# Shaping a minibinder against a metagenomic protein

The target is a putative structural protein found in metagenomes, and the sequence used here may be just one of its domains.

Target sequence: MRKVNIGEEHCTMVMCKDEPGAGGACHEYLVRASNDTVVFANVSFQNGAIKENGVNGCQNEDLIAIVINRLQGFQSGDFNCRENAIAITKLEEAMLWLNKRTNDRISRGVEGMSVV

Starting binder, a 66-residue minibinder: DIEFYEAEIRSLQHLIRLAQAFLQEAEDDGDDSEHARREIQNFREHLARKRRRLRRVQAELRRAQQ

Folding the sequences together gives this model.
Amino acid sequence: MRKVNIGEEHCTMVMCKDEPGAGGACHEYLVRASNDTVVFANVSFQNGAIKENGVNGCQNEDLIAIVINRLQGFQSGDFNCRENAIAITKLEEAMLWLNKRTNDRISRGVEGMSVV
Amino acid sequence: DIEFYEAEIRSLQHLIRLAQAFLQEAEDDGDDSEHARREIQNFREHLARKRRRLRRVQAELRRAQQ
């Protein structure tokens, strides 16, 4: 299990539980308390082609959608701020690019396969 | 404070440009499937929301400059 060192660490940490697969990506992660054994999230990503293995995990887009939705919630109340508005906009831009890649792979009949 | 309004405006303009380009590609494909029609509608709804947000932030900036 390896610590993911992206972003500032405050009170939680992100751990990678598995080794990179054929495409170079890991598929199993968790989020835990930094100074405790409490696990707050377990994330299992799609592992292997959907046509061959069925849907067996989430997509990158799913996690980004969760974050966008939470930030939108803050924007509806007293926690509304410019930083969150800009973060939402940047995450939506990222979603456009990720969806474009996914749609291009669907067009080529390769989405979920180990082919680039 | 004005700098933050300007940053959001730039981000919204960039997002709108990208989404419009993706919408144009989807429309140009001529795909008549239910999936393609839903995708186009989703792009149109997303763009409408972001254009409204852009107008709102631009108005806020104008008021902050008075």

The site is a helical surface running from Arg82 to Ile106, where charged side chains surround the nonpolar Ile86, Leu96 and Trp97. The binder meets it mainly with helix 1, supported by helix 2. Throughout, residues numbered 82 and above are the target's, and all lower numbers are the binder's. Every structure and binding effect described here is computed, and none has been measured.

## Round 1: E39Q and K50Y

Incorporating E39Q and K50Y is predicted to boost affinity. Both lie on helix 2. Glu39 hydrogen-bonds to Asn103 and Lys50 forms a salt bridge with Glu92, whereas Gln39 and Tyr50 simply pack against those partners. Elsewhere, the salt bridge to Arg82 passes from Glu8 to Asp1. The two original polar bonds seem dispensable, though neither substitution can be credited alone. This variant becomes the current lead.

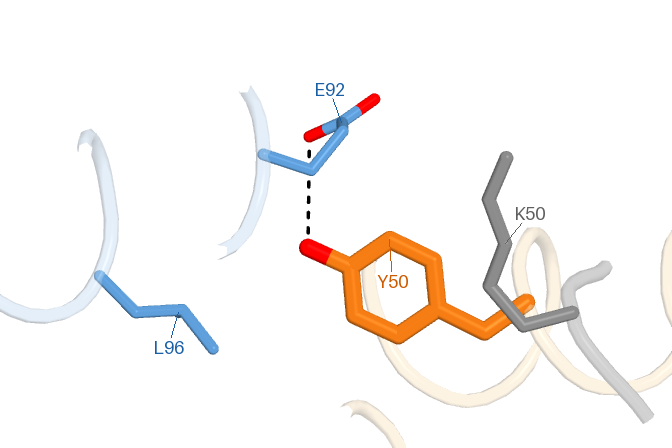
K50Y near Glu92 and Leu96, with the old side chain in gray, the new one in orange and target residues in blue. In every panel, a dashed line is a polar contact in that particular model; a bond that most other predictions lack is treated as absent in the text.

## Round 2: L18Y

Predicted binding deteriorates after L18Y. Leu18, on helix 1, packs against Glu93, Leu96 and Trp97. Tyrosine loses Leu96, as does nearby Leu15, and His14 gives up its hydrogen bond to Glu93. The larger ring probably crowds this patch, so Leu18 stays.

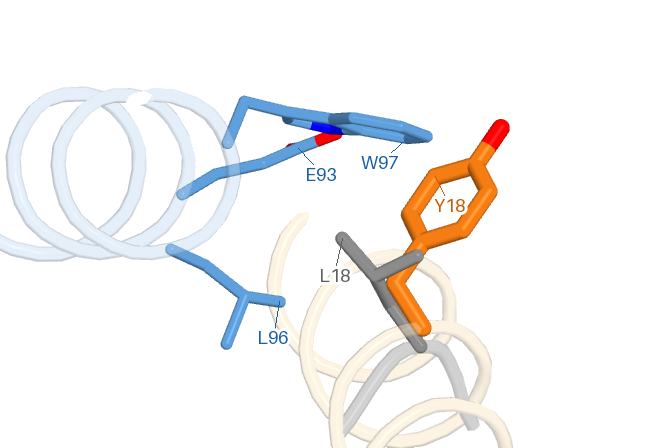
L18Y beside the target's Glu93, Leu96 and Trp97.

## Round 3: E8W and L18M

The E8W/L18M variant is modelled as a much weaker binder than the current lead. Glu8 on helix 1 normally lies against Ile86 and hydrogen-bonds to Thr89, while Leu18 covers the nonpolar patch. The variant has no reliable docking position, so the damage cannot be assigned to either change.

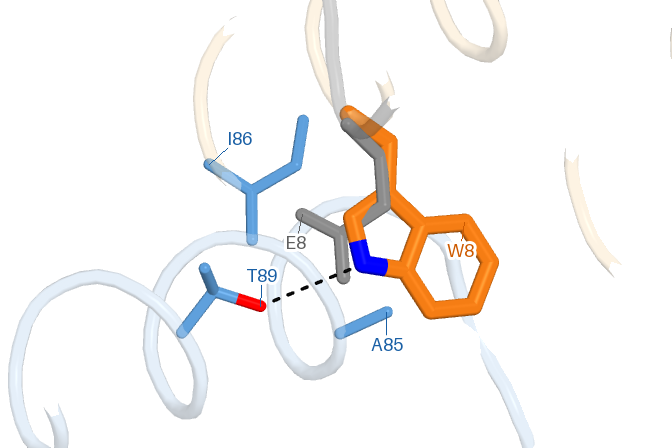
E8W with the target's Ala85, Ile86 and Thr89.

## Round 4: D1E and F22W

For D1E with F22W, the model reports impaired binding. In the current lead, the N-terminal Asp1 pairs with Arg82, and Phe22 on helix 1 rests on Leu96, Trp97 and Lys100. Both replacements keep the chemistry but add size. That may spoil the fit, although the complex is too uncertain to show how.

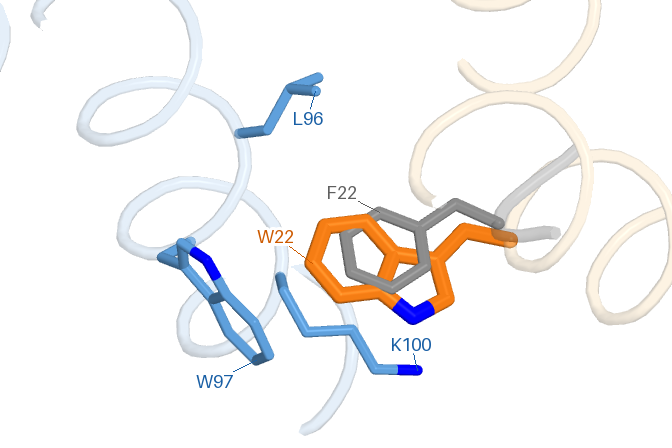
F22W near the target's Leu96, Trp97 and Lys100.

## Round 5: L12E

The model says L12E weakens the interface. Leu12, on helix 1, packs against Thr89, and the glutamate variant cannot be placed with confidence. A carboxylate plausibly suits this spot poorly, since it removes nonpolar surface and brings negative charge toward Glu92.

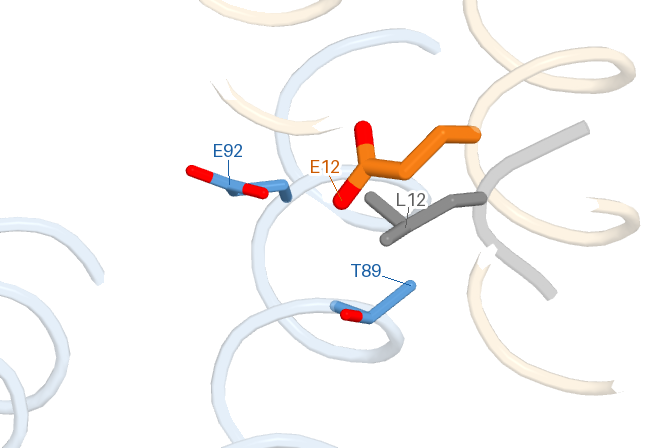
L12E beside the target's Thr89 and Glu92.

## Round 6: F22M

Here is what F22M does: it lowers predicted affinity. Methionine reaches the same Leu96, Trp97 and Lys100 as phenylalanine, so the contacts alone do not explain the loss. A rigid phenyl ring may simply match this surface better than a flexible chain.

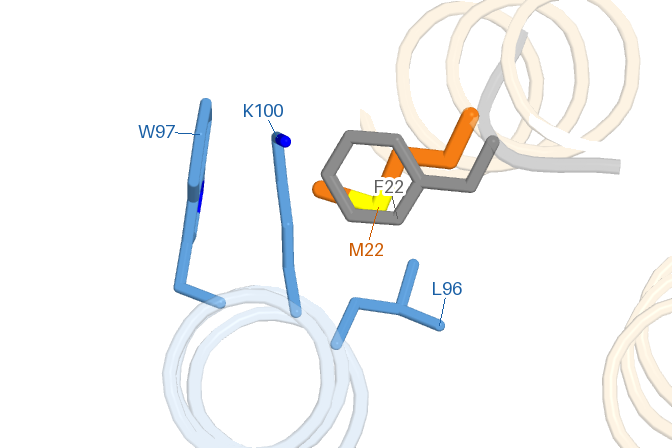
F22M against the target's Leu96, Trp97 and Lys100.

## Round 7: D1Y and R53Q

Introducing D1Y and R53Q is expected to reduce affinity. Tyr1 only grazes Arg82, where aspartate makes a salt bridge. On helix 2, the shorter Gln53 loses arginine's hydrogen bond to Thr89 and finds no lasting partner. Either loss could be responsible.

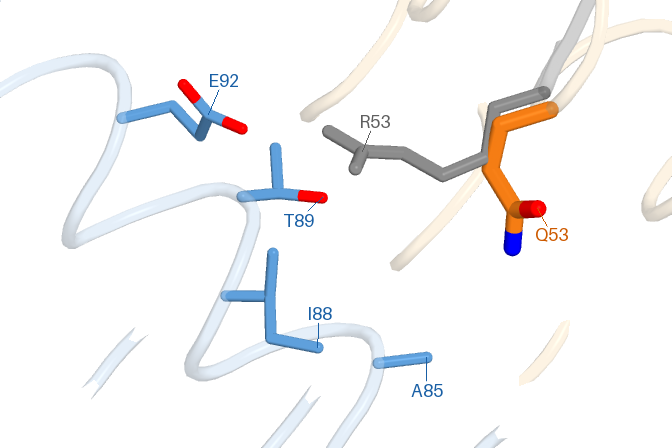
R53Q near the target's Ala85, Ile88, Thr89 and Glu92.

## Round 8: D1E and E25Q

Modelled binding declines after D1E and E25Q. Glu25 on helix 1 forms a salt bridge with Lys100, which neutral glutamine cannot reproduce. That is a plausible cause, but the variant's placement is unreliable, and D1E, which also appears in round 4, could contribute.

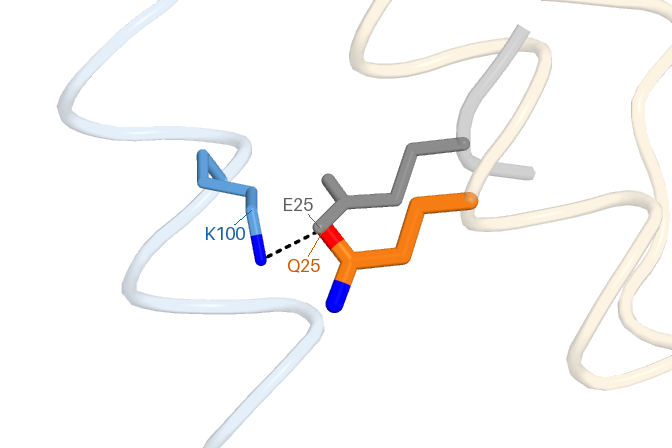
E25Q beside the target's Lys100.

## Round 9: Y5I and Q41R

The Y5I/Q41R variant is predicted to bind more strongly than the current lead. Tyr5 on helix 1 has no steady contact, and Ile5 just brushes Arg82. Position 41 on helix 2 makes no lasting contact as either residue. Glu8 takes the Arg82 salt bridge back from Asp1, and Ser11 packs on Thr89, which loses its hydrogen bonds to Glu8 and Arg53. The benefit may therefore be indirect, through a reseating of helix 1. Both substitutions are carried forward.

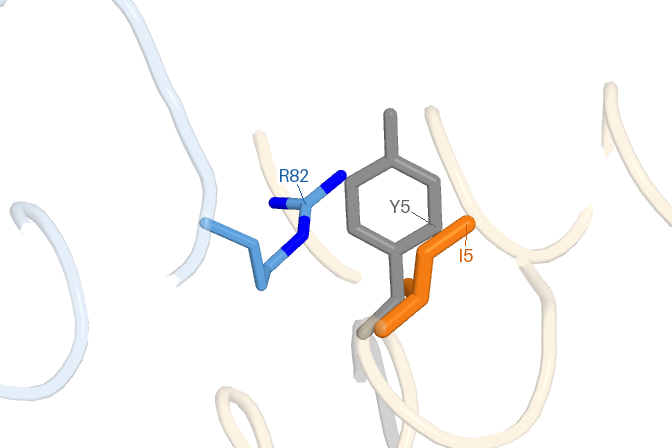
Y5I beside the target's Arg82.

## Round 10: R53G

For R53G, the model reports severely impaired binding. Arg53 now forms a salt bridge with Glu92, and glycine offers nothing in its place. The binder shifts, and Glu8 loses Arg82. Glycine may also loosen helix 2, but together with round 7 this suggests that arginine's reach and charge matter.

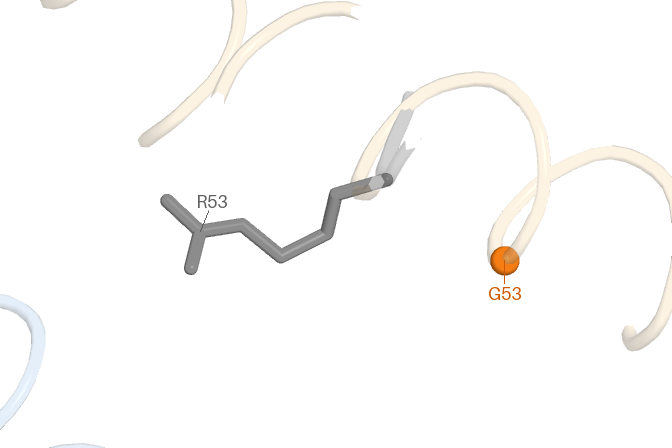
R53G, with the old binder laid onto the new pose and no target residue close enough to draw.

## Round 11: F4M and L12Y

The model says F4M and L12Y together greatly weaken the interface. On helix 1, Phe4 packs against Arg82 and Leu12 against Thr89. No convincing complex emerges with methionine and tyrosine there, and this pair alone cannot show which is at fault.

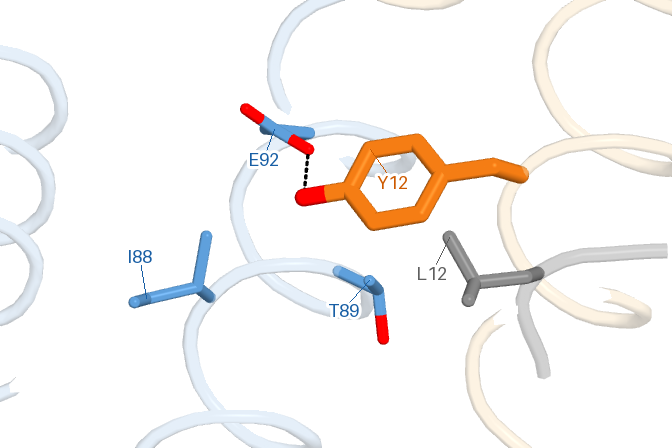
L12Y near the target's Ile88, Thr89 and Glu92.

## Round 12: L15W and H35M

Combining L15W with H35M sharply lowers predicted affinity. Leu15 sits mid-interface among Thr89, Glu92, Glu93 and Leu96, while His35 on helix 2 hydrogen-bonds to Asn103 and packs on Ile106. Tryptophan may be too bulky, and methionine is a poor hydrogen-bonding partner, but without a dependable pose both ideas remain conjecture.

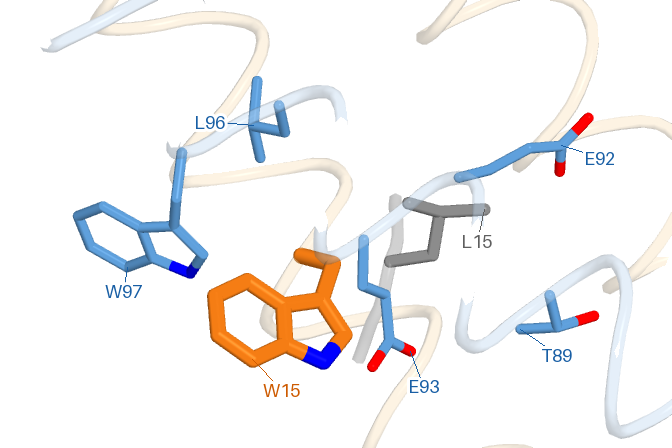
L15W among the target's Thr89, Glu92, Glu93, Leu96 and Trp97.

## Round 13: A7I and E25N

Incorporating A7I and E25N is expected to reduce affinity substantially. Ala7 on helix 1 makes only glancing contact with Ile86, and Glu25 pairs with Lys100. The variant's position is unresolved. As in round 8, the charge at position 25 is gone, though the extra bulk of isoleucine could also hurt.

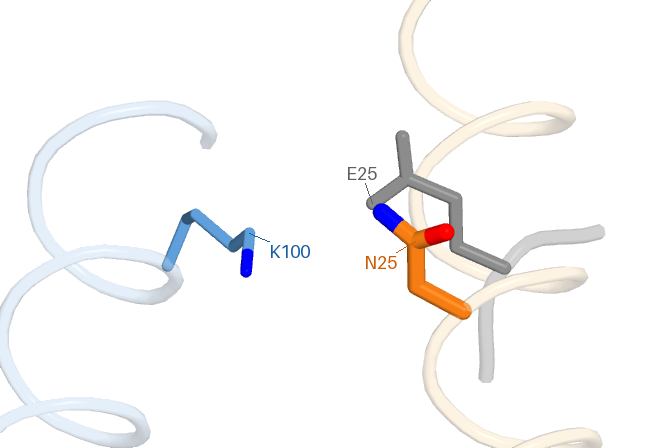
E25N beside the target's Lys100.

## Round 14: L15I

Predicted binding improves after L15I. Isoleucine keeps leucine's contacts with Thr89, Glu92, Glu93 and Leu96, and Ser11 stops packing on Thr89. Nothing there accounts for the gain, but the differently branched side chain may fit this surface more closely. Ile15 joins the current lead.

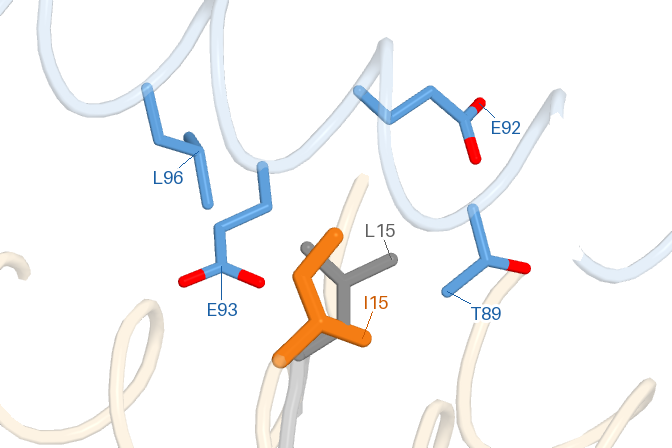
L15I among the target's Thr89, Glu92, Glu93 and Leu96.

## Round 15: L12Y

The L12Y variant is modelled as a far weaker binder than the current lead. Leu12 now only skims Thr89, whereas tyrosine packs against it and hydrogen-bonds to Glu92. However, the binder shifts, and both Ile5 and Glu8 lose Arg82. The ring seems to win local contacts at the expense of the overall fit.

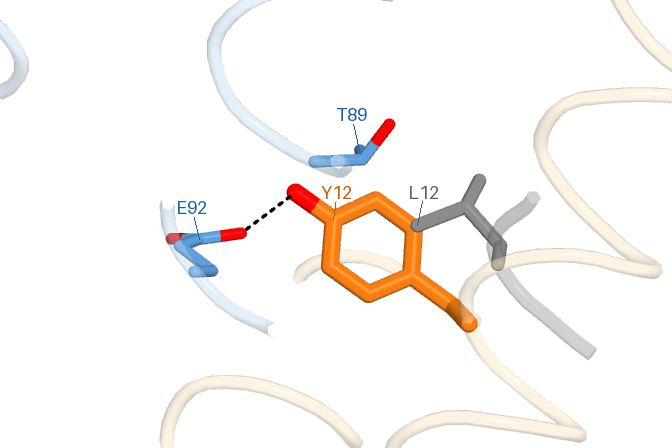
L12Y beside the target's Thr89 and Glu92.

## Round 16: F4M

For F4M, the model reports essentially unaltered binding. Phe4 now lightly touches Arg82 and Ile86. Methionine packs on Arg82 and Glu83, while Ile5 loses Arg82. This tolerance points to L12Y as the likelier cause of the loss in round 11. The current lead keeps Phe4.

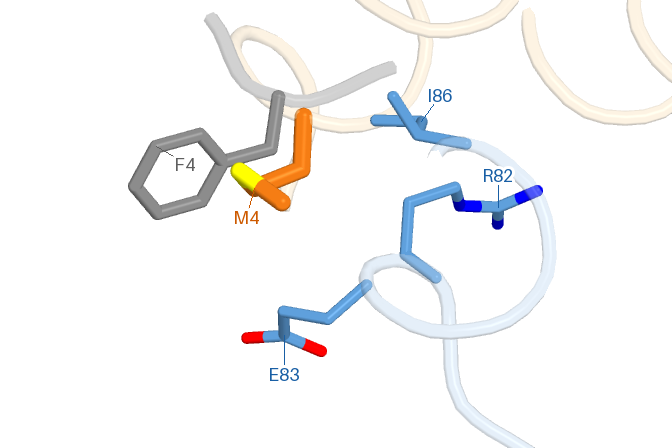
F4M near the target's Arg82, Glu83 and Ile86.

## What the target wants

The best design comes from round 14 and carries Y5I, L15I, E39Q, Q41R and K50Y. It is predicted to bind far better than the starting binder, with a confidently modelled interface.

Final binder: DIEFIEAEIRSLQHIIRLAQAFLQEAEDDGDDSEHARRQIRNFREHLARYRRRLRRVQAELRRAQQ

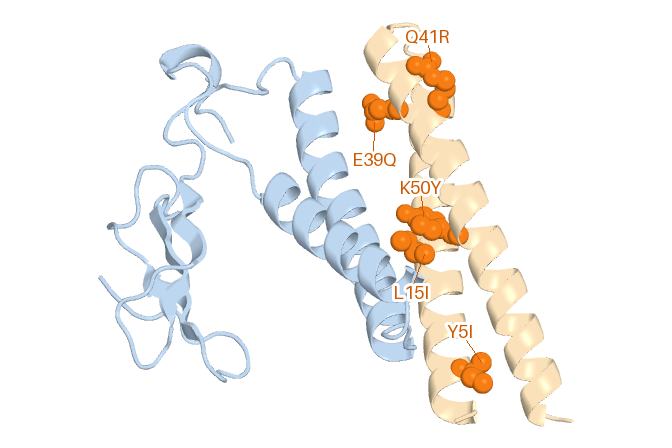
The final complex, with the target in pale blue, the binder in pale orange and side chains that differ from the start as orange spheres.

The predictions favor a closely fitted nonpolar stripe on helix 1. It has isoleucine at 15 between Thr89 and Leu96, leucine at 18 against Leu96 and Trp97, and phenylalanine at 22 reaching on to Lys100. Phe43 adds packing on Leu96 from helix 2.

Around that stripe, the favored design matches the target's charges. Glu8 and Glu60 pair with Arg82, Glu25 with Lys100, and Arg53 with Glu92. Hydrogen bonds link Ser11 to Lys90, His14 to Glu93, His35 to Asn103 and Arg53 to Thr89. Of these residues, only Arg53 is tested alone, so its case is the firmest.

Position 4 accepts either phenylalanine or methionine, but the predictions argue against tyrosine at 12 or 18, glutamate at 12, methionine at 22 and glycine at 53. Tryptophan at 8, 15 or 22 and a neutral residue at 25 are also suspect, although each appears only alongside another substitution. Overall, they favor side chains that fit the surface without displacing the binder, even where a larger one would add a contact.